The target is a DUF86 domain-containing protein from Skermanella.

Target sequence: MSPSDRLALGHIRDACGLIESFVGTLDATGFENDRRSISAVAYQMIIVGEATKRLSMVFRDQHGGINWRSIAGTLDVLVHDFQNLDVIILWRAATRHVPALGSAVAGMLEPVMPAAT

Starting binder sequence: MTLAEAALARLYRELEASDGSESNMALILFDFFFEANEGFEDEAEYRRLWEEGERIVAEFKARRRAR

None of these binders has been made or assayed, so every structure and effect on binding is a prediction.

## Round 1: E22I/D31S

The binder substitutions E22I/D31S underperform in silico against the parent sequence, the best design so far, and are dropped. In the parent, the backbone of E22 hydrogen-bonds to target D81, while D31 forms a salt bridge with target R92 and a hydrogen bond with target H97. Serine cannot keep that salt bridge, but the variant has no reliable docked structure, and either substitution could be responsible.

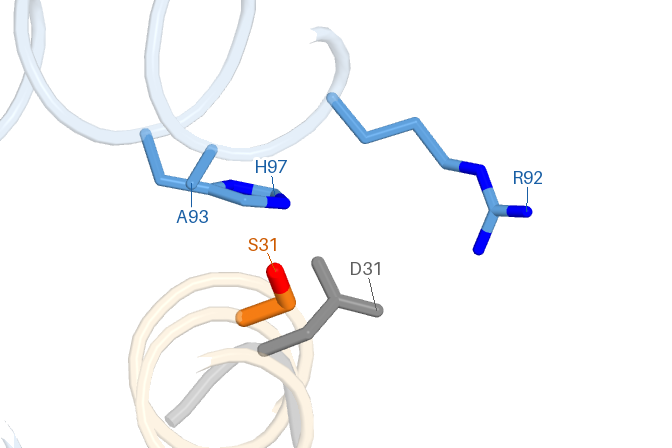
Binder D31S beside target R92, A93 and H97, with the old side chain gray, the new one orange and target residues blue. Here and below, any dashes link polar atoms that lie close in one sampled model; the description keeps to bonds found in a majority of the models.

## Round 2: E35D

E35D leaves predicted affinity about level and is not kept. Where glutamate only grazes target H97, the shorter aspartate hydrogen-bonds to it and forms a salt bridge with target R96. Binder F34 meanwhile loses target I71, which may offset the polar gains.

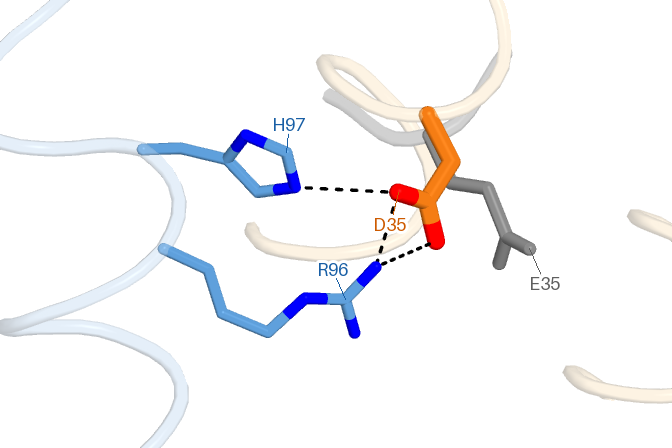
Binder E35D with target R96 and H97.

## Round 3: Y46L

The calculation is indifferent to Y46L, so the parent sequence stays. Tyrosine rests against G65 in a target loop. Leucine hardly reaches it, although binder E43 gains contact with target G64. The aromatic ring appears dispensable.

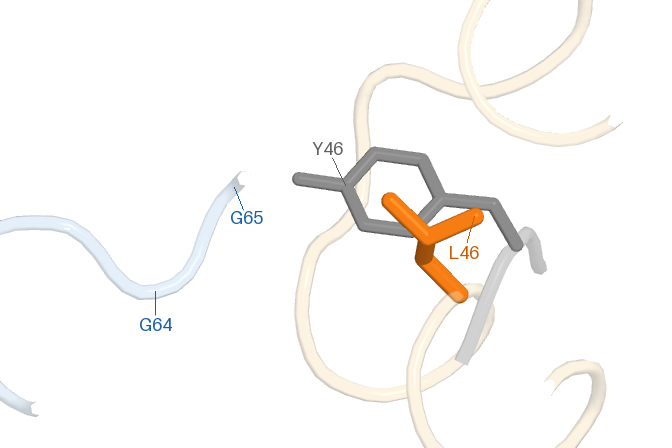
Binder Y46L with target G64 and G65.

## Round 4: S23L/A26Y/E38T

S23L/A26Y/E38T is disfavored by the calculation and discarded. No dependable complex emerges, so only the old contacts offer clues. Leucine removes the hydroxyl with which S23 can hydrogen-bond to target D81, and tyrosine puts a large ring where A26 fits against target T74 and V77. Both seem likelier causes than the change at E38, which only skims target H97.

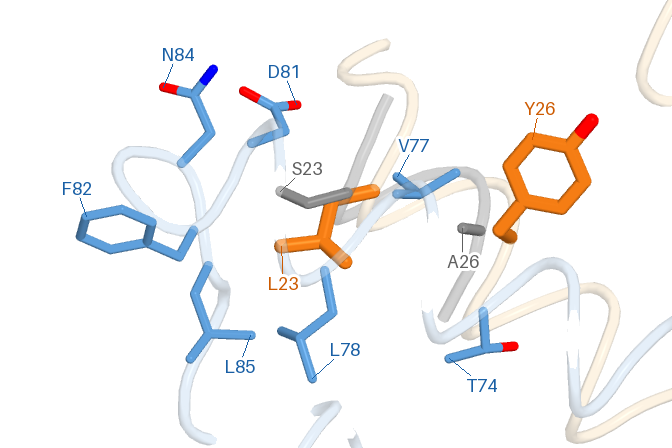
Binder S23L/A26Y with target T74, V77, L78, D81, F82, N84 and L85.

## Round 5: I28Y

With I28Y, predicted affinity holds steady, and the parent sequence is retained. Tyrosine preserves the contact with target I89 and adds a hydrogen bond to target D86. Nearby contacts are reshuffled: binder S23 gains target V77 and L78 but loses its backbone bond to target D81, and binder L27 leaves target L85. The gains and losses may simply cancel.

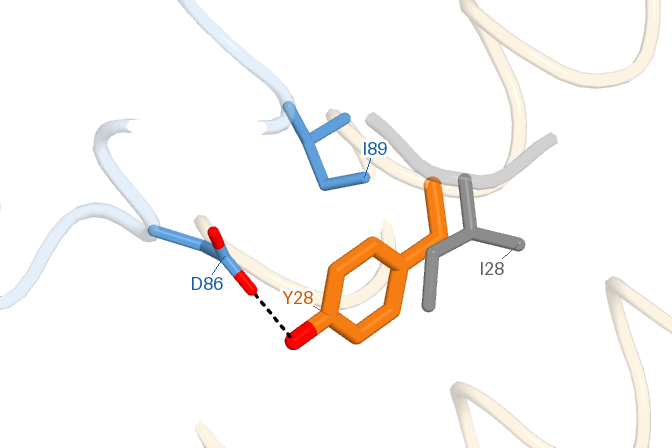
Binder I28Y with target D86 and I89.

## Round 6: D31M/E43V

D31M/E43V outperforms the parent sequence in silico and replaces it. Methionine gives up aspartate's salt bridge and hydrogen bond, and instead lies against target R92, A93 and H97. The arginine stem, alanine methyl and histidine ring can all accommodate a flexible nonpolar chain, which also costs less to remove from water than a carboxylate. V43 sits more closely against target G64 than glutamate does, and binder E35 closes on target H97. Either substitution may supply the benefit.

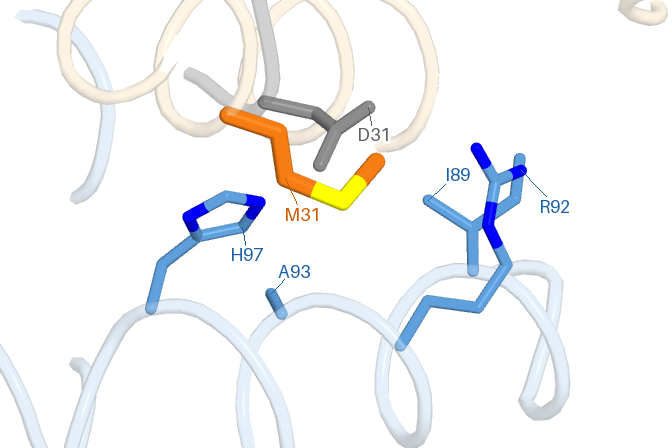
Binder D31M with target I89, R92, A93 and H97.

## Round 7: E22P

E22P makes no appreciable difference to predicted affinity and is set aside. Proline, which has no amide hydrogen, exchanges the backbone hydrogen bond to target D81 for van der Waals contact. Its ring is often comfortable at the start of a helix, as here, which may compensate.

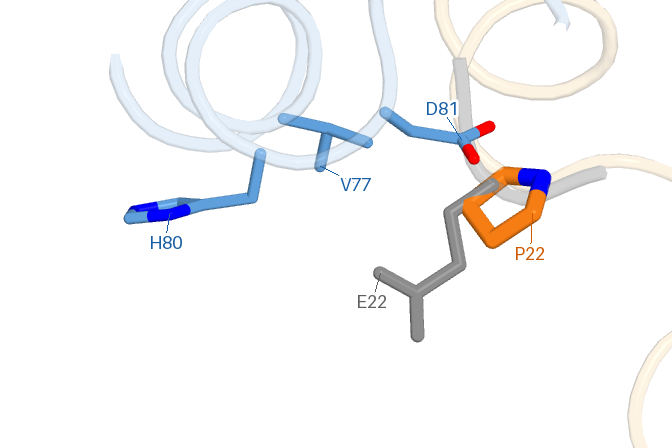
Binder E22P with target V77, H80 and D81.

## Round 8: I28L/E35D/W50F

I28L/E35D/W50F is expected to enhance affinity and becomes the parent sequence. Leucine keeps the contact with target I89, and D35 hydrogen-bonds to target H97. Whereas tryptophan spans target G65, I66 and N67, phenylalanine meets only N67. Binder F40 now reaches target G65 and I66, and binder F30 reaches target M45, so the smaller ring may let its neighbors settle. E35D alone was neutral in an earlier parent, which points tentatively to the other substitutions or to the combination.

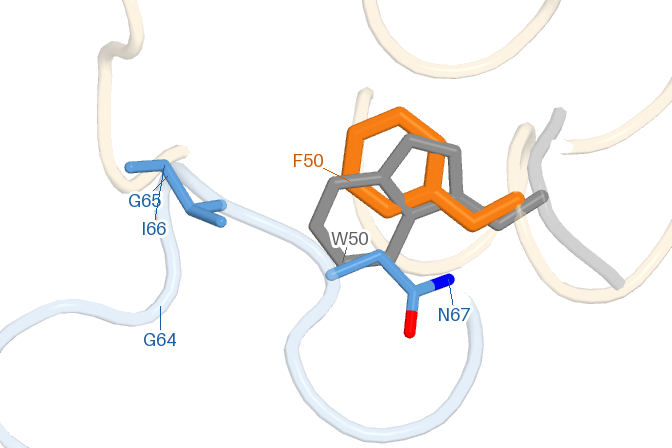
Binder W50F with target G64, G65, I66 and N67.

## Round 9: D19E/F33N

D19E/F33N performs on a par with the parent sequence in silico and is not adopted. The faint contact between binder position 19 and target N84 fades. Asparagine at 33 stays against target N67 and adds a hydrogen bond to target S70, suggesting that this polar patch accepts an amide as well as a ring. The hydrogen bond to the backbone of target N84 passes from binder N24 to S21.

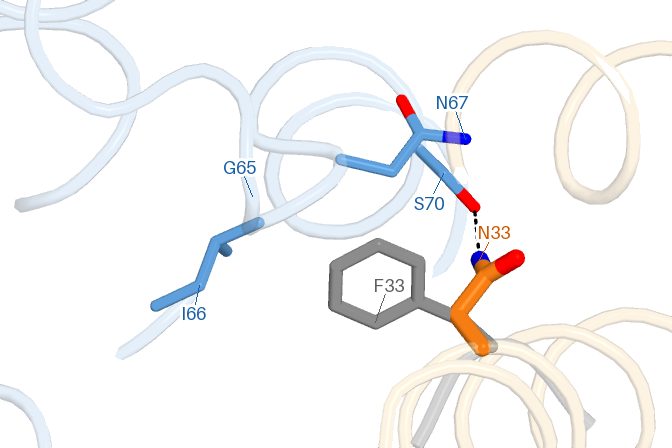
Binder F33N with target G65, I66, N67 and S70.

## Round 10: A26G/F34I/Y46R

Predicted affinity rises with A26G/F34I/Y46R, and all three are carried forward. Glycine largely withdraws from target T74, which binder L29 now contacts. Isoleucine covers target H97 and L101, as phenylalanine does, with less bulk. Tyrosine 46 has no persistent partner in this parent, whereas arginine lies along target G65 and hydrogen-bonds to its backbone, a natural match for an exposed loop carbonyl. Binder S23 also gains a bond to the backbone of target L85, while binder F40 leaves the G65 loop. The individual contributions cannot be separated.

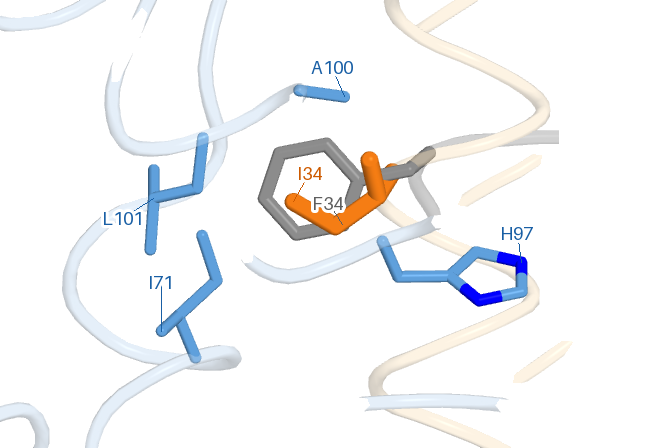
Binder F34I with target I71, H97, A100 and L101.

## Round 11: E22Y/L27Y/F33L

Predicted affinity falls sharply with E22Y/L27Y/F33L, which cannot be placed on the target with any certainty and is rejected. In the parent sequence, L27 nestles among target L85, I89 and L90, where a larger ring bearing a hydroxyl plausibly fits poorly. The variant also removes the E22 side chain that bonds to target H80 and the F33 ring beside target S70 and T74, but earlier rounds show some tolerance at those positions.

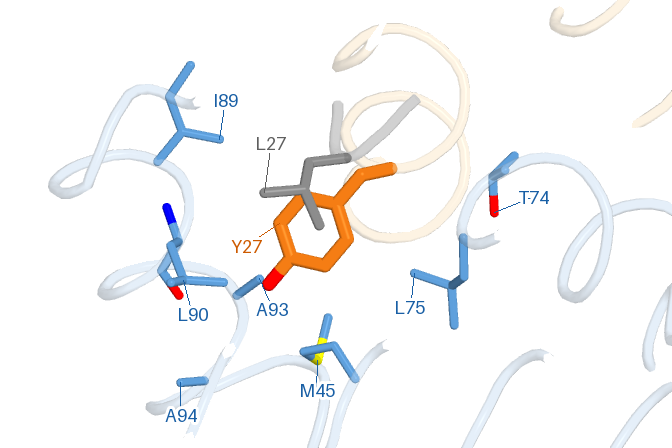
Binder L27Y, laid onto the parent's pose, with target M45, T74, L75, I89, L90, A93 and A94.

## Round 12: G26F/M31S/N37T

G26F/M31S/N37T is strongly disfavored by the calculation and goes no further. Again the binding mode is unresolved. Phenylalanine probably crowds target T74 and V77, serine is too short to reproduce methionine's spread over target R92, A93 and H97, and threonine alters the contact with target I66. An aromatic at 26 and serine at 31 have each appeared in an earlier disfavored variant, though neither is tested alone.

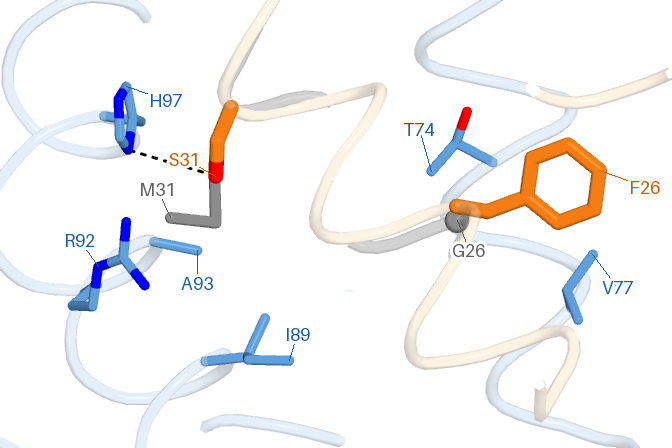
Binder M31S/G26F with target T74, V77, I89, R92, A93 and H97.

## Round 13: D19S/E22Q/N37K

D19S/E22Q/N37K is expected to leave affinity much the same, and the parent sequence stands. Glutamine loses the hydrogen bond to target H80 but keeps the contact with target V77 and the backbone bond to target D81, so the charge at 22 seems unnecessary. S19 remains marginal to target N84, and lysine, like asparagine, leans on target I66.

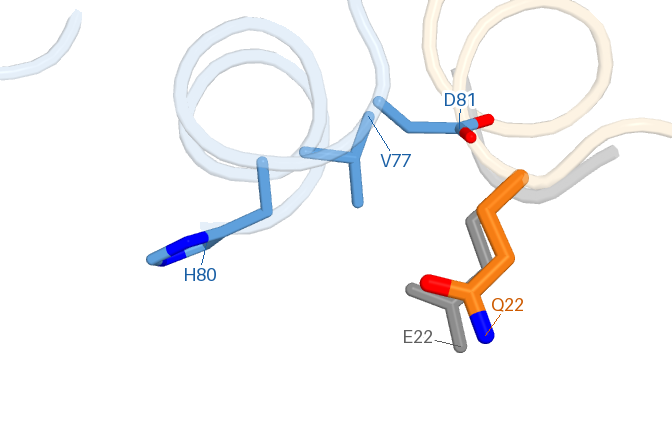
Binder E22Q with target V77, H80 and D81.

## Round 14: E22M/E38R/F50L

E22M/E38R/F50L underperforms by a wide margin in silico and is abandoned. Methionine retains the backbone bond to target D81 but loses target V77 and H80, and binder S23 loses its bond to target L85. Leucine at 50 scarcely reaches target N67, whereas phenylalanine in this parent covers target G65, I66 and N67. R38 still meets target A100 but reverses the charge near target R96. Weaker contact at both ends of the interface may account for the drop.

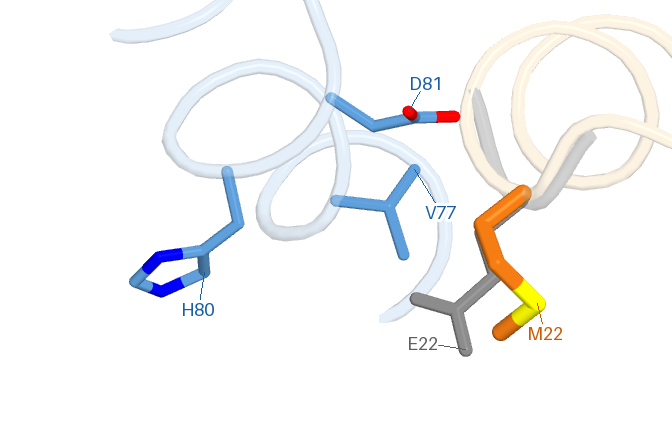
Binder E22M with target V77, H80 and D81.

## Round 15: F30L/R46K

F30L/R46K is expected to reduce affinity greatly and is not retained. F30 fills a hydrophobic hollow lined by target M45, I71, L75, V98 and L101. Leucine keeps only I71 of these and shifts toward target T74. Lysine also loses arginine's hydrogen bond to target G65. Because position 46 accepted leucine in an earlier parent, the underfilled hollow is the likelier cause.

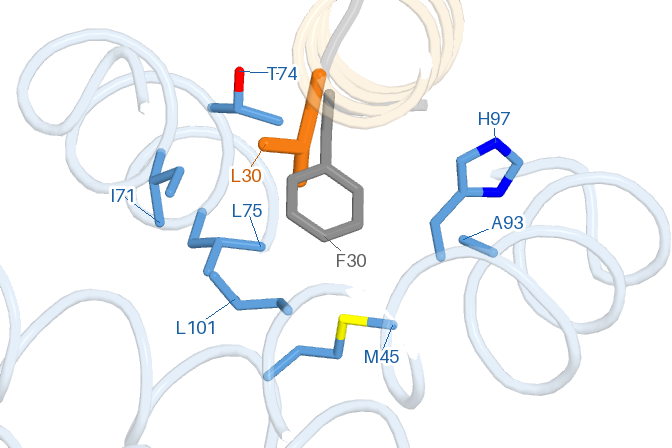
Binder F30L with target M45, I71, T74, L75, A93, H97 and L101.

## Round 16: N37V

N37V is strongly favored by the calculation and gives the new parent sequence. Both side chains contact target I66, but valine offers it a wholly nonpolar surface in place of an amide. That match fits the absence of a gain with lysine, while threonine's effect is obscured by its companion substitutions. Binder F33 gains target N67 and I71, as binder R46 and F50 loosen against the target loop. These modest shifts do not fully explain so large an effect.

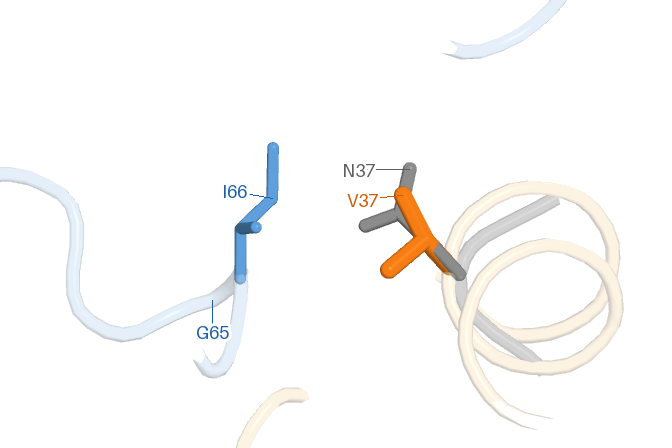
Binder N37V with target G65 and I66.

## Round 17: E22P

In the current parent sequence, E22P again leaves predicted affinity essentially unchanged and is not kept. Proline rests against target V77 and D81 without glutamate's hydrogen bonds to target H80 and D81, which suggests that those bonds are replaceable.

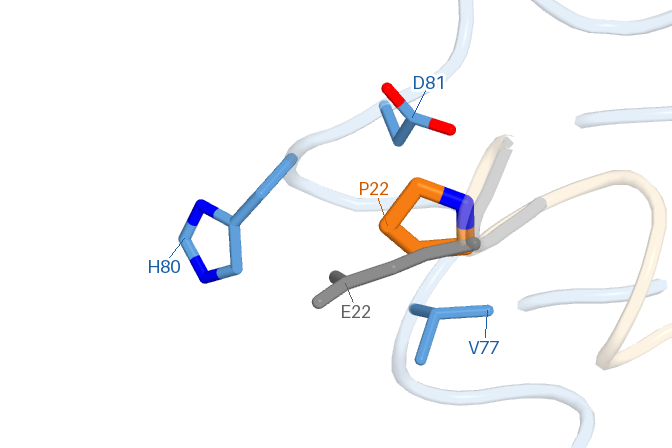
Binder E22P with target V77, H80 and D81.

## What the target asks of a binder

The best design comes from round 16 and carries A26G/I28L/D31M/F34I/E35D/N37V/E43V/Y46R/W50F. It far outperforms the starting binder in silico, and its interface is modelled with confidence.

Final binder sequence: MTLAEAALARLYRELEASDGSESNMGLLLFMFFIDAVEGFEDVAERRRLFEEGERIVAEFKARRRAR

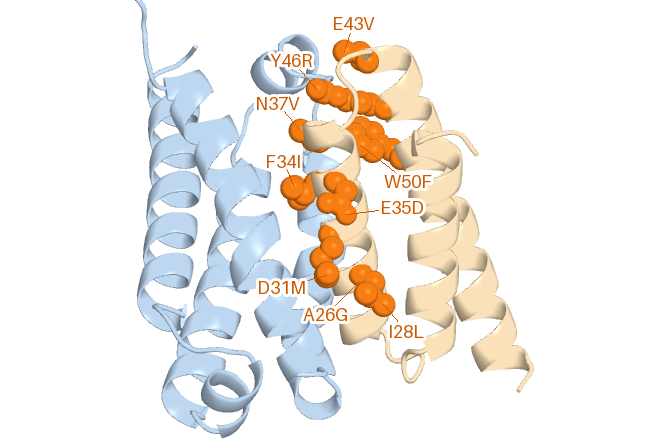
The final complex, with the target pale blue, the binder pale orange and side chains that differ from the start shown as orange spheres.

The predictions favor a nonpolar face along the binder's second helix. At its center, an aromatic F30 fills the hollow around target M45, I71, L75, V98 and L101. Aliphatic side chains flank it: L27 against target L85, I89 and L90, M31 across target R92, A93 and H97, and I34 against target H97 and L101. A small hydrophobe at 37, facing target I66, has the clearest support, since valine alone brings a large predicted gain.

Polar groups suit the edges. Binder S23 and N24 hydrogen-bond to the target stretch from D81 to D86, D35 to target H97 and R46 to the backbone of target G65, with the F50 ring beside target N67. Binder positions 19, 22, 28 and 33 tolerate some variation, and extra polar contacts do not by themselves raise predicted affinity.

The calculations argue against aromatic bulk at 26 or 27, serine at 31, and leucine at 23, 30 or 50. Each of these warnings is an inference from variants with several substitutions.